Substitutions in a minibinder against a T9SS type A sorting domain-containing protein

The target was a T9SS type A sorting domain-containing protein from an Ignavibacteriota bacterium.

Target sequence: MYVFIKFCISNKSTNLRKKSGKREKANVKLIVYDILGREVATLVNEKQRHGNYEVKFDARNITSGIYFYKISSGSYTEVKKMILLK

Starting binder sequence: MSRRARLLERAREALRKRKGIEIRVGDDLFKFTPRRDEKDGRYYYEVKLIDINDPKNAIPARLTEELAEQAIKMILRFLPDIKEEDFKVR

Modelled complex:
Amino acid sequence: MYVFIKFCISNKSTNLRKKSGKREKANVKLIVYDILGREVATLVNEKQRHGNYEVKFDARNITSGIYFYKISSGSYTEVKKMILLK
Amino acid sequence: MSRRARLLERAREALRKRKGIEIRVGDDLFKFTPRRDEKDGRYYYEVKLIDINDPKNAIPARLTEELAEQAIKMILRFLPDIKEEDFKVR
């Protein structure tokens, strides 16, 4: 089972600065946690520009249940909840 | 005492008394329901995340009373906008 997770990186949410007129990248992490707060996957750990993204979560070996995913970049953090149904 | 600390204390009291706990987050509801295992007589919690607009897709997780507290702690930590009116003891 694959789950697609959409997220958005914006200049306001990442505090990216426009110096010299170029767009800057920020380090982005997207980590999946179970309901007990245990990390079960890292789906993104790389530099990204602002934009809309979609990442594929390979949940074939992950049990059905309640999960969180946390998107972080600099001071920006967002956590969403999801249900995995198998 | 912070809001999160107050809510966690309410959760601990409810769990000690084996009461239900509901935590609303927008159109979703975390529902902690106390149950008793018929085979060994031990209490546990069923935990569901329910979409209020489509509740039939909820699948329960089974947690010990101790793990239910940890789950609530993590819900409150991950979702800091939860307010007292979103938290109900049943």

All structures and changes in binding were computed from modelled interfaces, and none was measured.

The first mutant combined Leu67Ile and Leu79Ile. The binder's helical Leu67 had rested against target Leu36, and its loop residue Leu79 against target Phe68. In this model, the pair appeared to leave the binder far worse at binding than the starting design, which remained the reference. No reliable complex emerged. Both substitutions preserved size and hydrophobicity, suggesting that shape mattered.

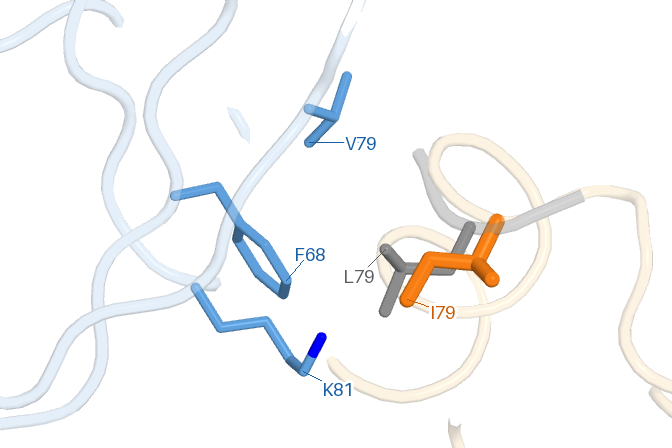
Leu79Ile near target Phe68, Val79 and Lys81, with the old side chain gray, the new one orange and target residues blue. Throughout, dashed lines are the polar contacts of just the one model drawn; some don't hold up in repeat predictions, and the text doesn't count them.

Phe30Ser and Phe78Met replaced two aromatic residues. Phe30, on the binder's second strand, had contacted target Phe68 and Lys81, while helical Phe78 had met target Tyr33, Phe68 and Val79. Introduced together, they were a predicted setback for binding. The binder shifted, Ser30 only grazed Lys81, and Met78 exchanged Phe68 for target Lys70. Removing both rings from around Phe68 probably loosened the fit.

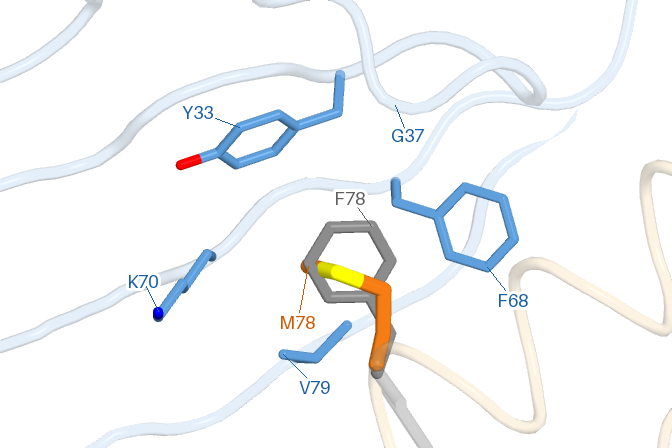
Leu67's helix neighbour at position 78, shown as Phe78Met, near target Tyr33, Phe68, Lys70 and Val79.

Leu67Ile was next paired with Ala71Val, one helical turn away, where alanine had touched target Ile35. The substitutions made predicted binding much weaker, and the binder could not be placed with confidence. Both introduced branching at the β-carbon, which can strain a helix or crowd its partner.

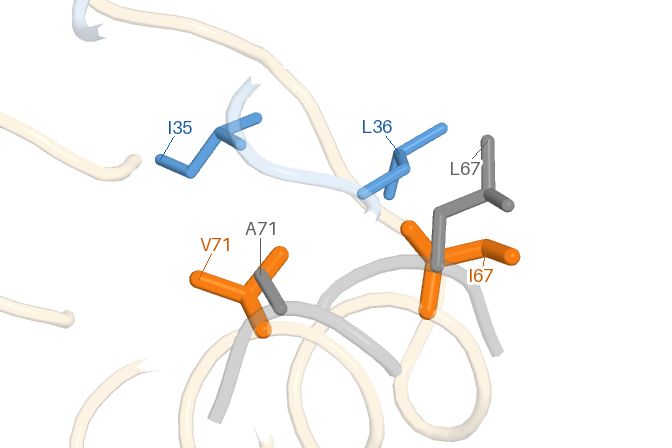
Ala71Val and Leu67Ile beside target Ile35 and Leu36.

Leu67Val altered only the side chain that lay against target Leu36. The computed affinity trailed that of the reference by a wide margin, again without a dependable pose. This isolated position 67 and, with the isoleucine mutants, suggested that it tolerated β-branching poorly.

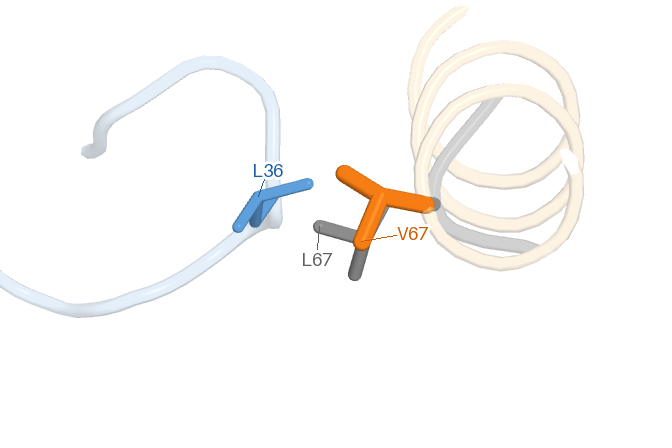
Leu67Val beside target Leu36.

Leu49Trp was combined with Asn57Ile. Leu49, on the binder's third strand, had packed against target Ile66, Lys81 and Ile83, whereas Asn57, in a loop, had no lasting target contact. This mutant lost much of its predicted affinity. Trp49 kept the same partners and Ile57 found none, but binder Phe30 lost touch with Lys81. The bulky indole may have disturbed nearby packing, although the contacts hardly explained so large a loss.

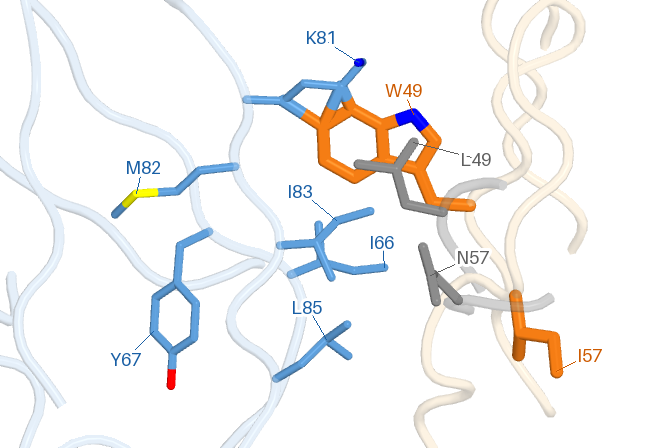
Leu49Trp and Asn57Ile, with target Ile66, Lys81, Ile83 and Leu85.

Ala61Leu lengthened a residue on the binder's fourth strand that had made no steady contact with the target. The substitution seemed to enhance affinity in the model, and the mutant became the reference. Leu61 reached target Ile66, probably burying hydrophobic surface that a methyl group was too short to cover.

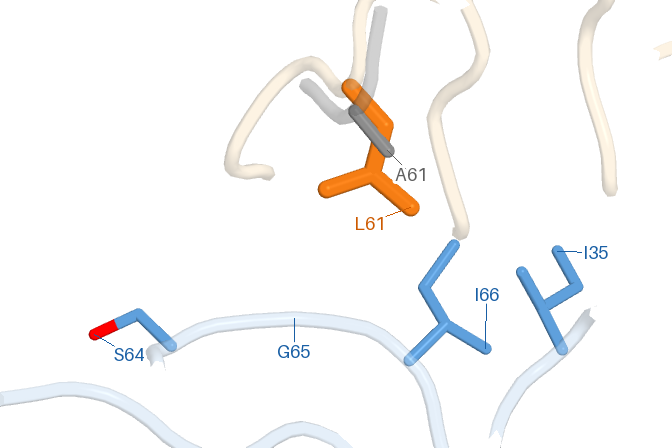
Ala61Leu near target Ile35, Ser64, Gly65 and Ile66.

Phe30Tyr and Met74Ile followed. Phe30 had bridged target Phe68 and Lys81, and helical Met74 had lain over target Leu36 and Gly37. In the model, the pair appeared to leave the binder better at binding, and both were carried forward. Ile74 added target Ile35 and Phe68 to the methionine's partners. Tyr30 retained Phe68, although both it and binder Val25 lost Lys81. Broader packing at position 74 was a plausible cause, but neither substitution was tested alone.

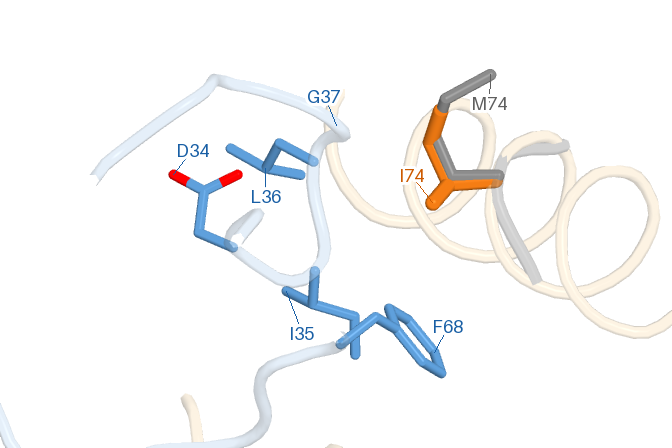
Met74Ile among target Ile35, Leu36, Gly37 and Phe68.

Lys48Ile was introduced with Ile74Leu. Lys48, on the third strand, had only brushed target Ile66, while Ile74 had spanned target Ile35, Leu36, Gly37 and Phe68. The combination was a severe setback for predicted binding and gave no trustworthy complex. Leucine may have fitted that surface less well than its isomer, though losing the lysine could also have mattered.

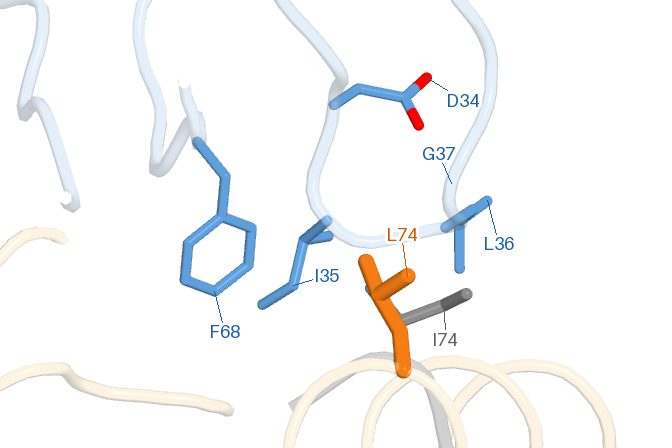
Ile74Leu among target Ile35, Leu36, Gly37 and Phe68.

Val47Ala and Gln70Arg came next. Val47, also on the third strand, had lightly touched target Ile35 and Ile66. Helical Gln70 had packed against target Leu36 and hydrogen-bonded to its backbone. The substitutions made computed binding far weaker, leaving the pose uncertain. Arginine might not have reproduced the amide's hydrogen bond, and alanine might have left a cavity.

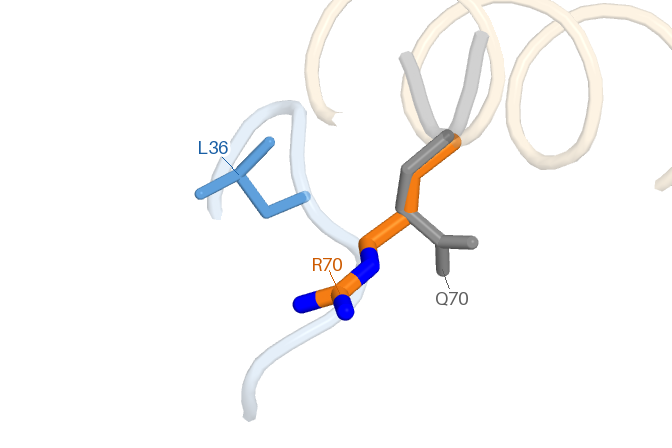
Gln70Arg beside target Leu36.

Leu61Tyr was then combined with Ile74Leu. In the reference, Leu61 covered target Gly65 and Ile66, and Ile74 met the Ile35–Gly37 loop and Phe68 of the target. The predicted affinity fell far short of the reference, with no credible docking. Tyrosine may have been too large, but the recurrence of Ile74Leu in a heavy loss also cast suspicion on that substitution.

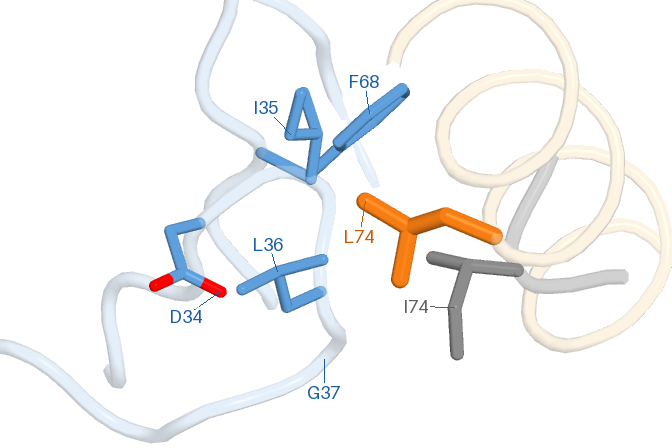
Ile74Leu with target Asp34, Ile35, Leu36, Gly37 and Phe68.

Leu49Phe and Phe78Gln added one ring and removed another. Leu49 had contacted target Ile66, Lys81 and Ile83, and Phe78 had contacted target Tyr33, Phe68 and Val79. The mutant suffered a large loss of modelled affinity, and its position was unresolved. Crowding at position 49 and a polar amide against a hydrophobic patch were both possible causes.

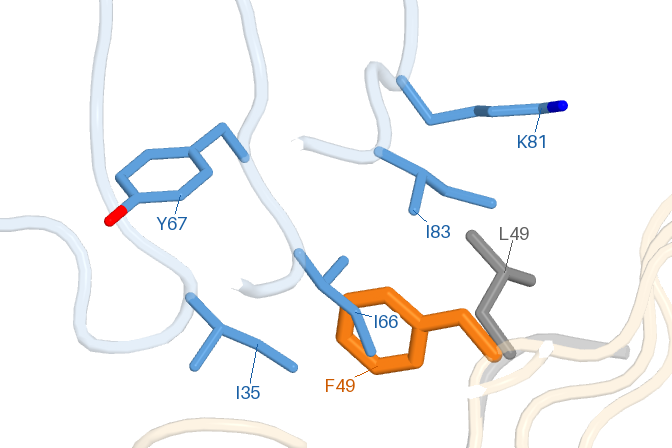
Leu49Phe, laid onto the earlier design's pose, near target Ile66, Lys81 and Ile83.

Leu67Glu and Leu79Phe replaced the leucines facing target Leu36 and Phe68, respectively. Together they seemed to enhance predicted affinity, and this mutant became the reference. Phe79 retained Phe68 and gained target Val79, while Glu67 still packed against Leu36, although binder Ile74 lost Ile35. The ring probably covered more hydrophobic surface, and glutamate, unbranched at the β-carbon like leucine, could offer its methylenes to Leu36. Their contributions were not separated.

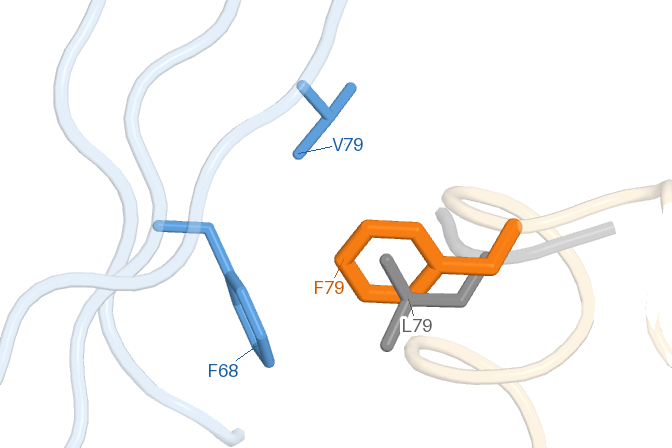
Leu79Phe beside target Phe68 and Val79.

Leu61Ala and Glu67Leu restored two starting residues, at positions that had been touching target Gly65 and Ile66, and target Leu36, respectively. In this model, the reversions appeared to leave the binder worse at binding. Leu67 kept the Leu36 contact, but Ala61 no longer held any contact steadily. This agreed with the earlier gain from Ala61Leu alone.

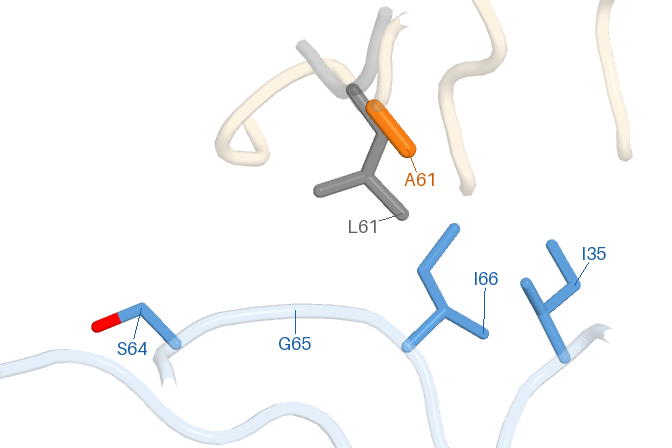
Leu61Ala near target Ile35, Ser64, Gly65 and Ile66.

Leu49Tyr and Ala71Val enlarged the leucine against target Ile66, Lys81 and Ile83 and the alanine against target Ile35. Introduced into this binder, they were a major setback for computed binding. Tyr49 kept its partners and hydrogen-bonded to Lys81, and Val71 added target Leu36, yet binder Leu61 lost both Gly65 and Ile66. The extra bulk may have pushed that part of the binder away.

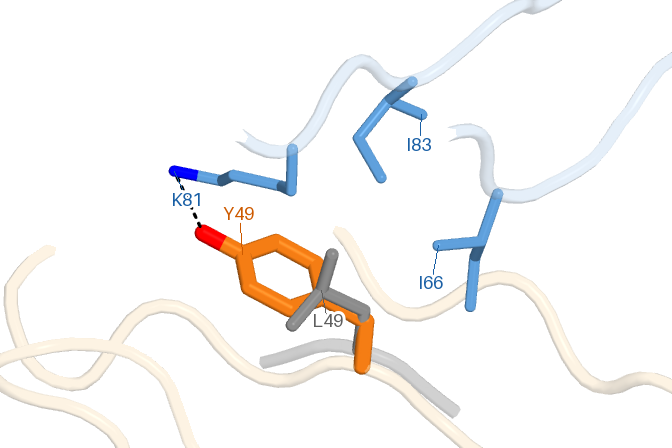
Leu49Tyr beside target Ile66, Lys81 and Ile83.

Tyr30Gln and Phe78Trp changed two rings that met target Phe68, with Phe78 also touching target Tyr33 and Val79. The pair made predicted binding much weaker, and no convincing complex formed. Glutamine removed an aromatic partner for Phe68, while tryptophan may have overfilled the space that phenylalanine occupied.

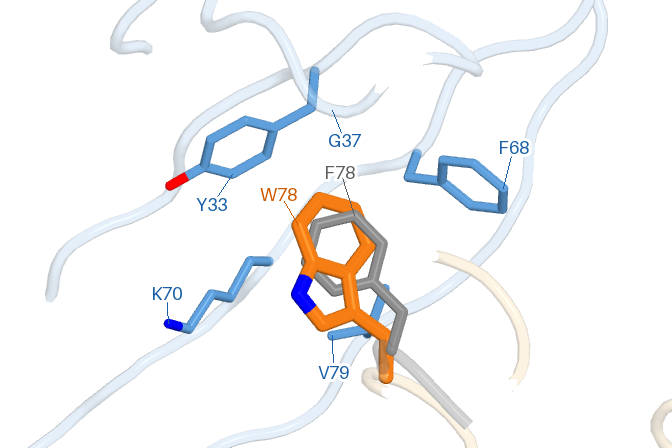
Phe78Trp among target Tyr33, Phe68, Lys70 and Val79.

Tyr30Val was paired with Ile59Asn. Tyr30 had rested on target Phe68, and Ile59, in a binder loop, on target Leu85. The modelled affinity trailed that of the reference. Val30 made no lasting contact, whereas Asn59 still met Leu85, and binder Val25 and Phe79 picked up target Lys81. These additions apparently did not offset the missing ring and the more polar partner for Leu85.

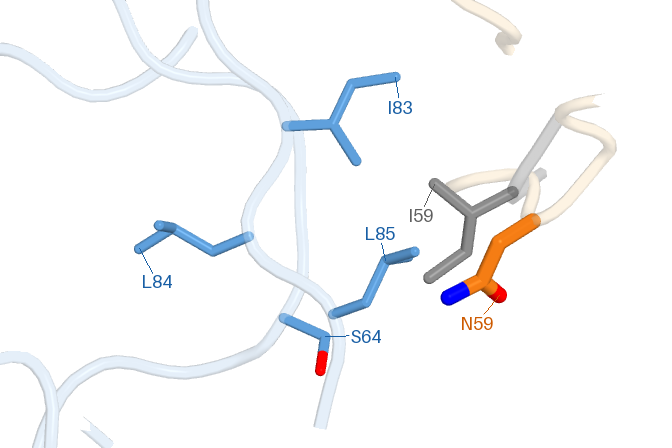
Ile59Asn near target Ser64, Ile83, Leu84 and Leu85.

The best design therefore carried Phe30Tyr, Ala61Leu, Leu67Glu, Met74Ile and Leu79Phe. It was predicted to bind far better than the starting design, through a confidently modelled interface.

Final binder sequence: MSRRARLLERAREALRKRKGIEIRVGDDLYKFTPRRDEKDGRYYYEVKLIDINDPKNAIPLRLTEEEAEQAIKIILRFFPDIKEEDFKVR

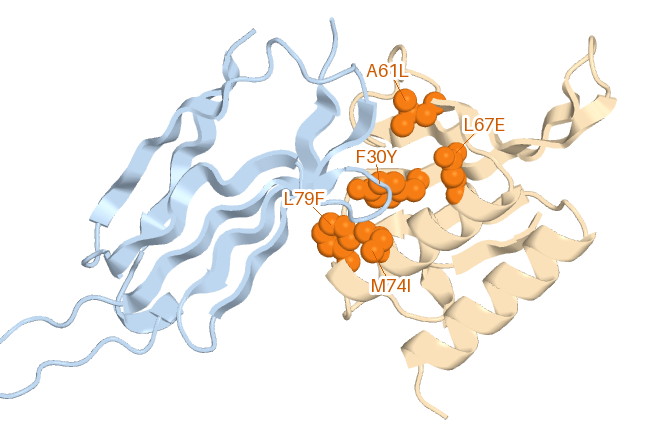
The final complex, with the target pale blue, the binder pale orange and side chains that differ from the start as orange spheres.

Overall, the predictions favored close hydrophobic packing around target Phe68, supplied by aromatic residues at binder positions 30, 78 and 79 and isoleucine at 74. They favored leucines at 49 and 61 around target Ile66, with Ile59 against target Leu85. At the target's Ile35–Gly37 loop, the preferred binder had a small residue at 71, a hydrogen-bonding glutamine at 70, and glutamate or leucine at 67. Binder Asp28 retained a salt bridge to target Lys81, though it was never varied.

The predictions disfavored β-branching at 67, as the single valine substitution showed most directly. On the weaker evidence of paired substitutions, they also argued against aromatic residues at 49, tyrosine at 61, valine at 71, leucine at 74, non-aromatic residues at 30, and methionine, glutamine or tryptophan at 78.